# Mutating a minibinder against a PWI domain-containing protein

Our target is a PWI domain-containing protein from leotiomyceta.

Target sequence: MENSVDAKLLKSTKFPPEFNQKVDMQKVNVEVMKKWIAGKISEILGNEDDVVIELCFNLIEGARYPDIKKMQIQLTGFLDKDTAGFCKELWKLCLSAQSNPQGVPKELLEAKKLELIQEKVCFYMLYWCS

Starting binder: NPILELFNPEQRARARRLGERIGLKARKRSPAEIRSQIKRYERKIAGRDSEVALLMRYLLSRLDEYLANQ

Co-folded model of the target and the binder:
Amino acid sequence: MENSVDAKLLKSTKFPPEFNQKVDMQKVNVEVMKKWIAGKISEILGNEDDVVIELCFNLIEGARYPDIKKMQIQLTGFLDKDTAGFCKELWKLCLSAQSNPQGVPKELLEAKKLELIQEKVCFYMLYWCS
Amino acid sequence: NPILELFNPEQRARARRLGERIGLKARKRSPAEIRSQIKRYERKIAGRDSEVALLMRYLLSRLDEYLANQ
Repeated sequence: MENSVDAKLLKSTKFPPEFNQKVDMQKVNVEVMKKWIAGKISEILGNEDDVVIELCFNLIEGARYPDIKKMQIQLTGFLDKDTAGFCKELWKLCLSAQSNPQGVPKELLEAKKLELIQEKVCFYMLYWCS
Repeated sequence: NPILELFNPEQRARARRLGERIGLKARKRSPAEIRSQIKRYERKIAGRDSEVALLMRYLLSRLDEYLANQ
């Protein structure tokens, strides 16, 4: 008789209290989250691991109200020691995103504004200098 | 692919889309890198029975098929 390792880990793992808060993925800009996920997983793994990135996309897109505790257990085999930190940051961003009318986490909004401003400055400098 | 028969229709459609994306990206990667990735993740999912482990087995089987046709 085989026992599910994932089920046992789910029962014995201590999770951050924010994991008890639900996220409605319909209120979250999934494309913004996917960009962050791809970058963060690449940073963790030291290369752009398409397989793990796509698995994470599948997990976040697979339900309207994802089970982040189950997701963490499922990702542990691929992100190892960095899994808990990744999932905690991911969930904080999702919680922030759903309270924003645009579905963009406030933590990422300032970085996006700076990126757009810098692109405009580079465009004007190229235009002005040519 | 026998692994796809283990999914319900919605899961099967998602798995196919993921497999297509993985297959397209494989063309930009060396066979040695792909084989190393397959071996690494087969070890990590050995004995696991989750939906994620099943999906990973499918994706790795797509990469194995790609390598066999090179």

All the structures and binding effects we discuss are computed predictions, not measurements.

## 1. I22M

With I22M in place, the binder is predicted to bind worse. I22, in its second helix, packs against target D50, V51 and E54. Methionine gives no reliable pose, so perhaps a longer, floppier chain fits this spot poorly.

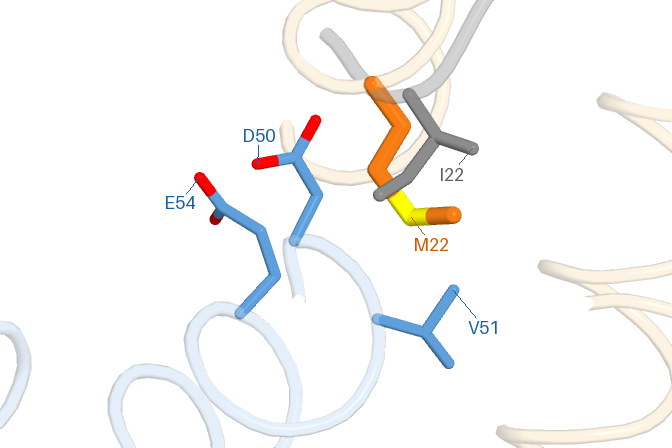
I22M beside target D50, V51 and E54, with the old side chain gray, the new one orange and target residues blue. Dashes in these pictures mark polar contacts in a single prediction; only those that persist from model to model count as bonds in the text.

## 2. I22E

Put simply, I22E makes the binder stick less tightly in the prediction. Again the pose is uncertain. Glutamate likely sacrifices hydrophobic packing and brings negative charge up to target D50 and E54. We keep isoleucine.

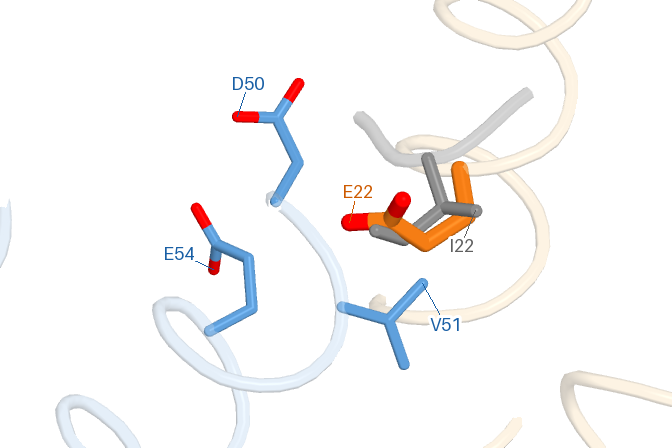
I22E with target D50, V51 and E54.

## 3. K44E

K44E is modelled as about equivalent to the working design. In the third helix, K44 hydrogen-bonds to the target's G77 backbone and forms a salt bridge with D80. Glutamate instead puts like charges together, so the lysine's links seem to matter little. K44 stays.

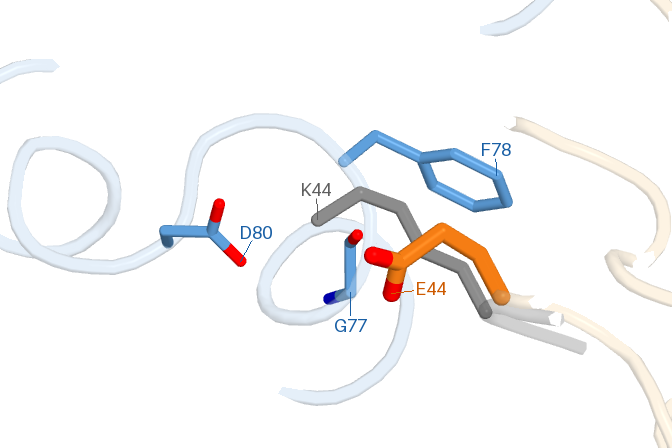
K44E with target G77, F78 and D80.

## 4. Y41I/L55F

Under Y41I/L55F, the predicted interaction is favoured. Y41 hydrogen-bonds to target D49 and packs against D49, V52 and F78, whereas isoleucine rests on V51. In the binder's fourth helix, L55 meets target L55 and N58, while phenylalanine only grazes N58.

Elsewhere, binder R21, R29 and R40 gain polar links to target E61, E48 and N47, respectively, while Q37 loses its contacts and K44 its hydrogen bond. The interface may be resettling, though we cannot credit either mutation alone. This becomes the working design.

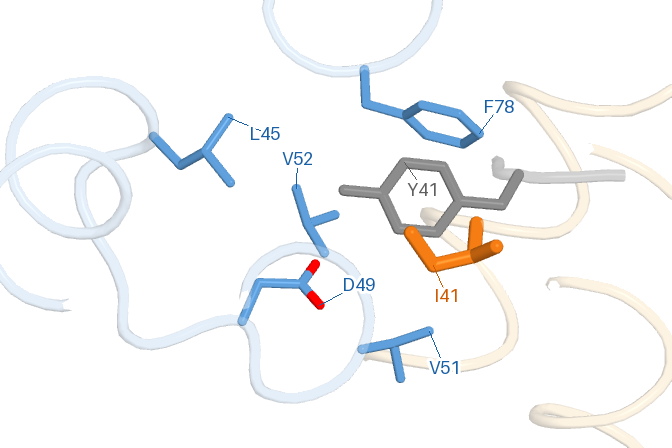
Y41I with target L45, D49, V51, V52 and F78.

## 5. R40Q

Consider R40Q, which is predicted to worsen binding greatly. R40, in the third helix, hydrogen-bonds to target N47 and pairs with D49. Neutral glutamine cannot form that salt bridge, which may be why no convincing complex emerges. We keep R40.

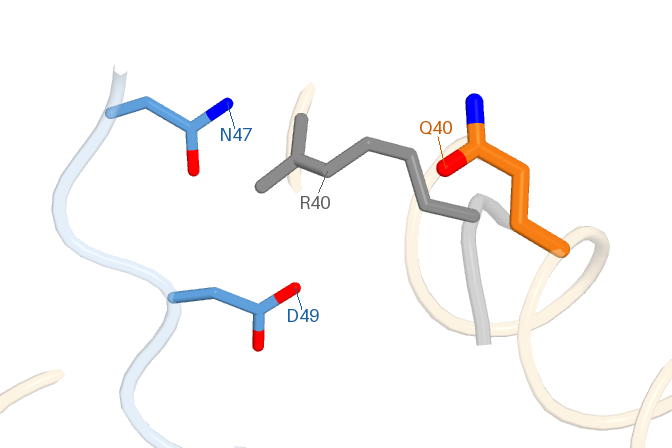
R40Q with target N47 and D49.

## 6. K25E

With K25E, computed binding is far worse. K25, in the second helix, lies against target D50 and makes a salt bridge with E54. Glutamate presumably turns attraction into repulsion, and the mutant finds no dependable placement. K25 stays.

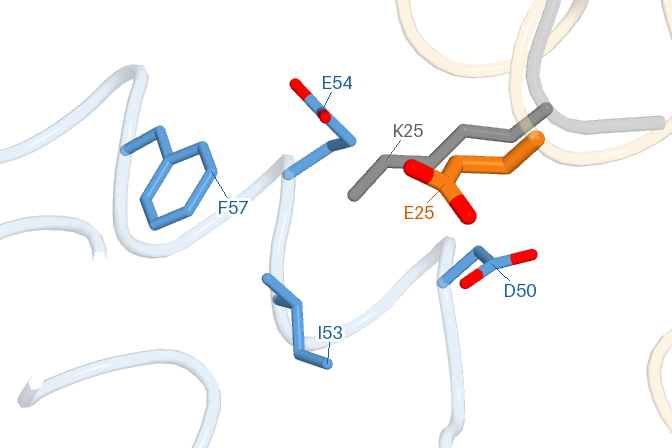
K25E laid onto the earlier design's pose, with target D50, I53, E54 and F57.

## 7. I45L/S50Y

In short, I45L/S50Y is expected to make the binder stick much less tightly. I45, in the third helix, packs on target F78, and the binder's loop residue S50 brushes target N3 and D6. The mutant's pose is unresolved. Leucine's different branching or tyrosine's bulk could be responsible, and we take neither forward.

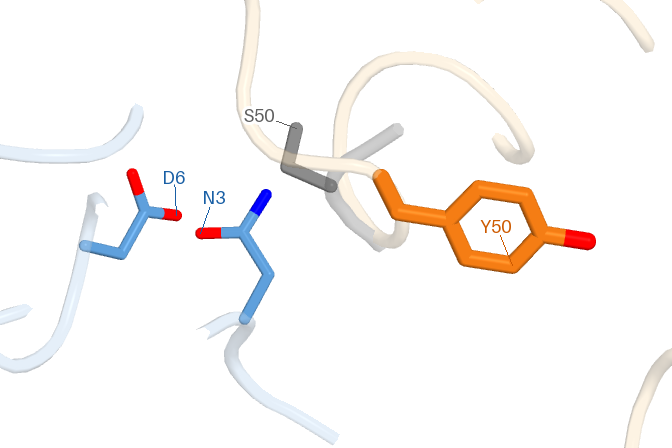
S50Y laid onto the earlier design's pose, with target N3 and D6.

## 8. K25A

K25A behaves as a severely compromised binder in the model, with no trustworthy pose. Alanine brings no repelling charge, so the lysine's own packing on target D50 and pairing with E54 appear to be needed. We keep it.

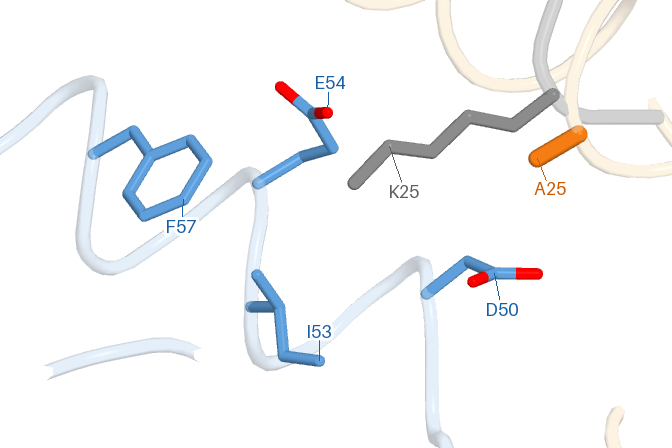
K25A with target D50, I53, E54 and F57.

## 9. R14G

Under R14G, the computed interaction is essentially unaffected. Here R14, in the second helix, only skims target N58 and G62, so there seems little to lose. Glycine makes no lasting contact, and binder R29 picks up packing on target E48. The working design stands.

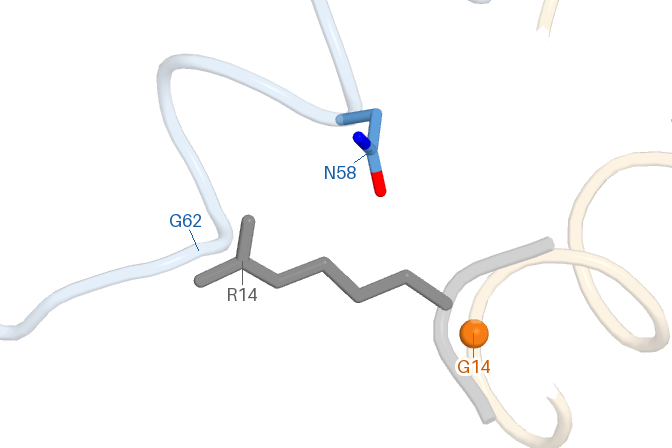
R14G with target N58 and G62.

## 10. S50T

Take S50T, which tends to leave predicted binding alone. Serine lightly touches target N3 and D6, and threonine adds only a glancing contact with M1. A small change at the fringe apparently matters little, and S50 stays.

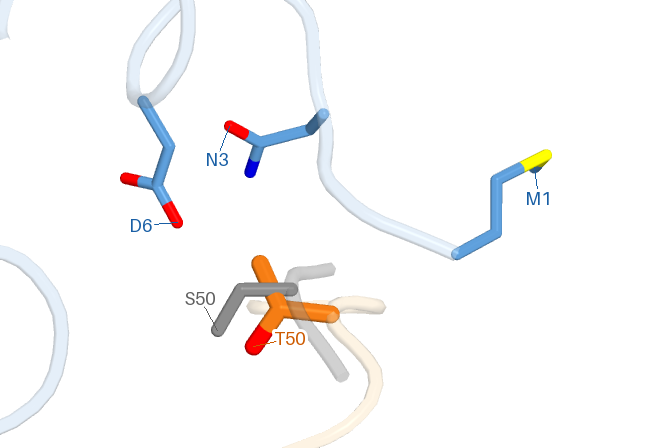
S50T with target M1, N3 and D6.

## 11. N8M

With N8M in place, the binder is predicted to bind better. Yet neither asparagine nor methionine at this loop position holds a steady contact with the target, so the contacts do not explain the gain. M8 joins the working design.

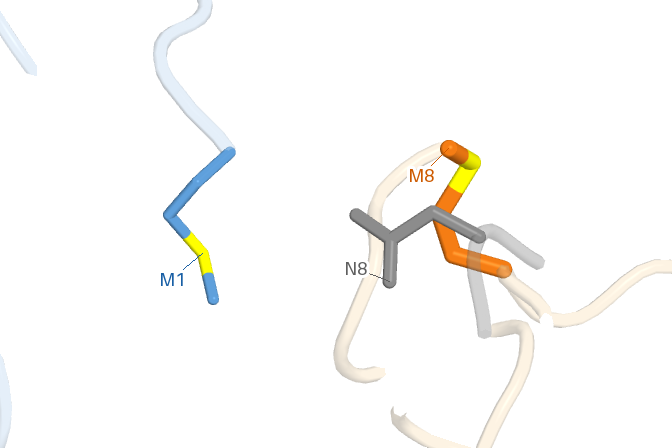
N8M with target M1.

## 12. L18Q/R29E

Put simply, L18Q/R29E greatly loosens the binder's predicted grip. L18, in the second helix, packs on target N58, while loop residue R29 forms salt bridges with E48 and D50. The mutant cannot be placed with confidence. Reversing a charge beside those acids is a plausible cause, but the mutations come together, and we drop both.

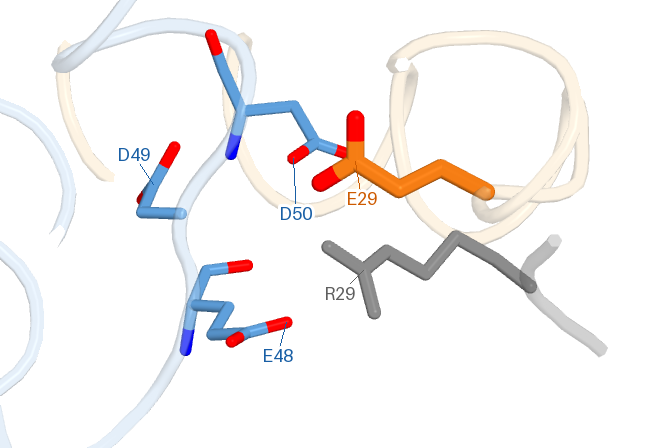
R29E laid onto the earlier design's pose, with target E48, D49 and D50.

## 13. R21N

R21N is modelled as an improved binder. R21, in the second helix, pairs with target E54 and E61 but also sits near the positive K34. Asparagine scarcely reaches E54. Binder R17 now takes over both the E61 salt bridge and the proximity to K34, and L18 gains packing on target F57. Perhaps the shorter side chain lets its neighbours settle better. We carry N21 forward.

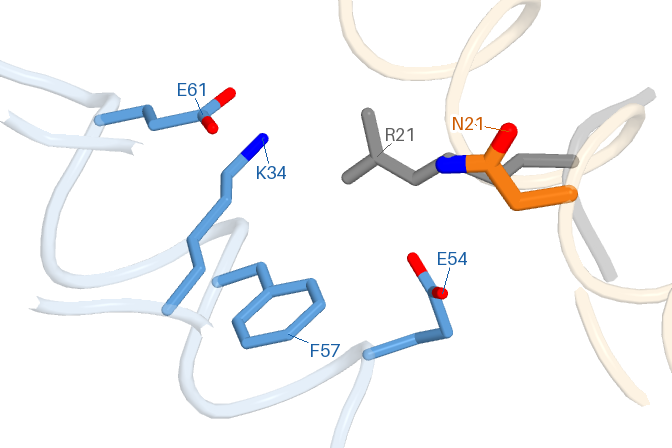
R21N with target K34, E54, F57 and E61.

## 14. Q37H

Under Q37H, the predicted interaction hardly changes. In the current working design, Q37 in the third helix again hydrogen-bonds to target D49 and packs on V51. Histidine does both and also leans on D49, while the salt bridge to target D50 passes from binder R29 to K25. That looks like an even trade, and Q37 stays.

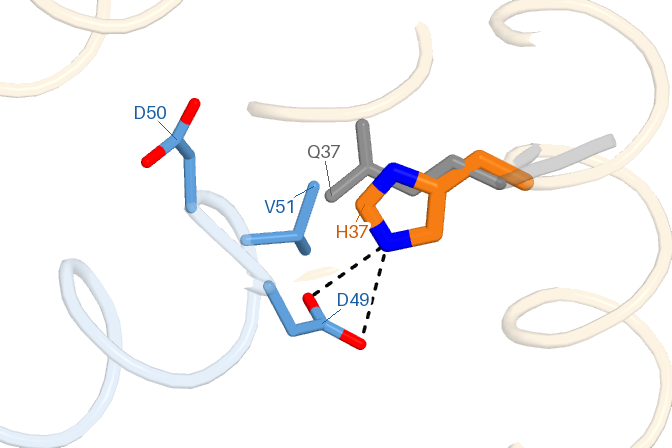
Q37H with target D49, D50 and V51.

## 15. R14M

Consider R14M, which sharply worsens computed binding. R14 now hydrogen-bonds to target N58 and packs on E61. Methionine lies against N58, E61 and G62 without that hydrogen bond, and binder R17 loses its bridge to E61.

Remember that glycine was tolerated earlier, when R14 was barely engaged. The arginine may matter more now, or methionine may disturb its neighbours. We keep R14.

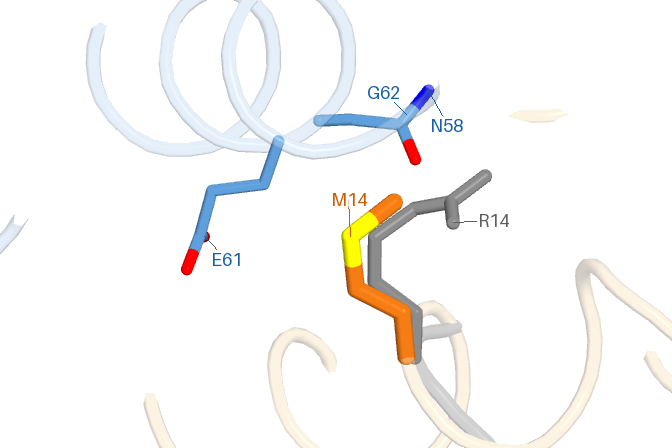
R14M with target N58, E61 and G62.

## 16. F55L

With F55L, the binder is expected to bind worse. Its F55 now packs against target E54, L55 and N58, whereas leucine reaches only N58. Binder R17 loses its bridge to target E61, L18 leaves F57, and Q37 loses its bond to D49, despite new hydrogen bonds to target N47 and the E48 backbone.

This reversal isolates one half of our earlier double mutant and suggests that the larger ring fills the space better in this design. F55 stays.

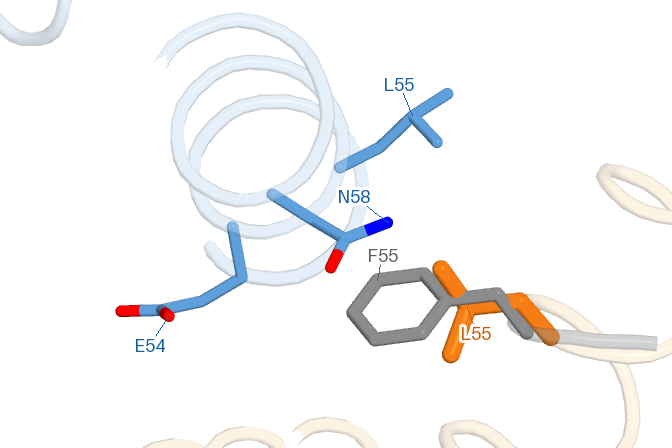
F55L with target E54, L55 and N58.

## 17. S50T

On this newer working design, S50T makes the binder stick about as before in the prediction. Serine has no persistent target contact, and threonine merely brushes target M1 and N3, probably too lightly to help. We keep serine.

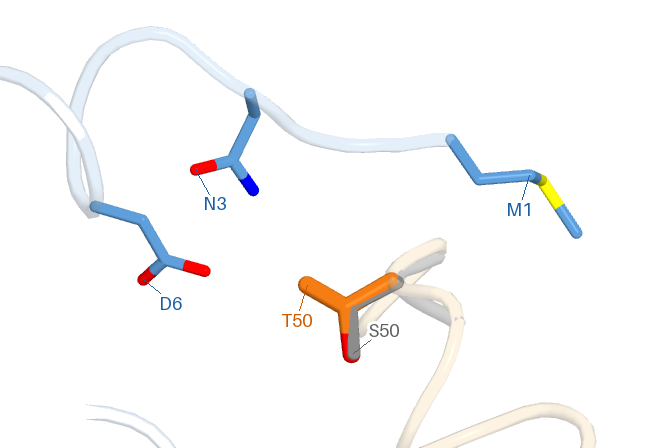
S50T with target M1, N3 and D6.

## 18. L18N

L18N behaves in the model much like the working design. Leucine packs on target F57 and N58, while asparagine hydrogen-bonds to E54 and N58 and rests against E54. Some packing is gained elsewhere, but binder R14 loses its bond to target N58 and R17 its bridge to E61. Gains and losses seem to cancel, so L18 stays.

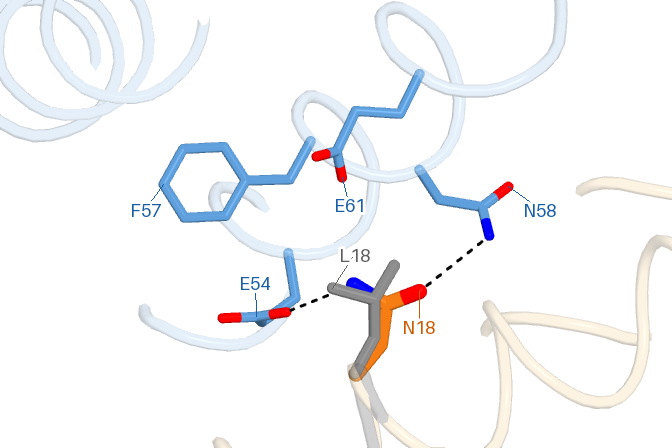
L18N with target E54, F57, N58 and E61.

## The final design and what this target wants

Our best design carries N8M/R21N/Y41I/L55F. It is predicted to bind far better than the start, with a confidently modelled interface.

Final binder: NPILELFMPEQRARARRLGENIGLKARKRSPAEIRSQIKRIERKIAGRDSEVALFMRYLLSRLDEYLANQ

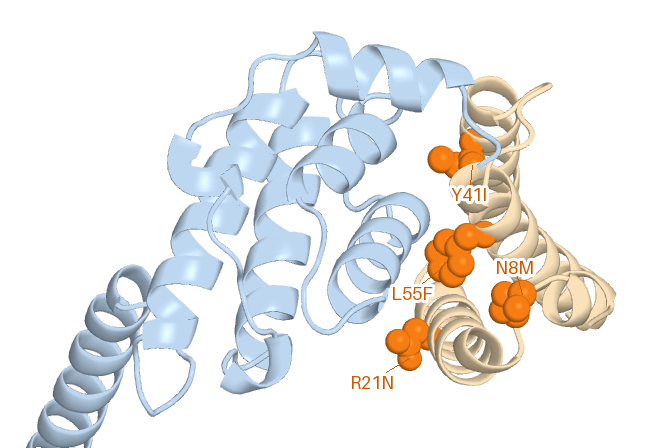
The final complex, with the target pale blue, the binder pale orange and side chains that differ from the start as orange spheres.

So what do the predictions favor? First, hydrophobic cover for target V51, L55 and F78, supplied by binder I22, I41, I45, V52, F55, M56 and L59. Shape seems to count: isoleucine is preferred to methionine or glutamate at 22, and phenylalanine to leucine at 55.

Second, they favor positive side chains facing the target's acidic stretch: K25 for E54, R40 for D49 and probably R29 for D50. Removing the charge at 25 or 40 is heavily penalised. In the final design, binder R14 is also worth keeping beside target N58, where methionine fares badly.

But not every salt bridge earns its place. The predictions prefer a small, neutral asparagine at binder position 21 and tolerate charge reversal at 44. They also accept asparagine at 18, histidine at 37 and threonine at 50, and favor methionine at 8 for reasons the contacts leave open. Above all, they argue against placing acidic side chains opposite the target's E48 to E54 stretch.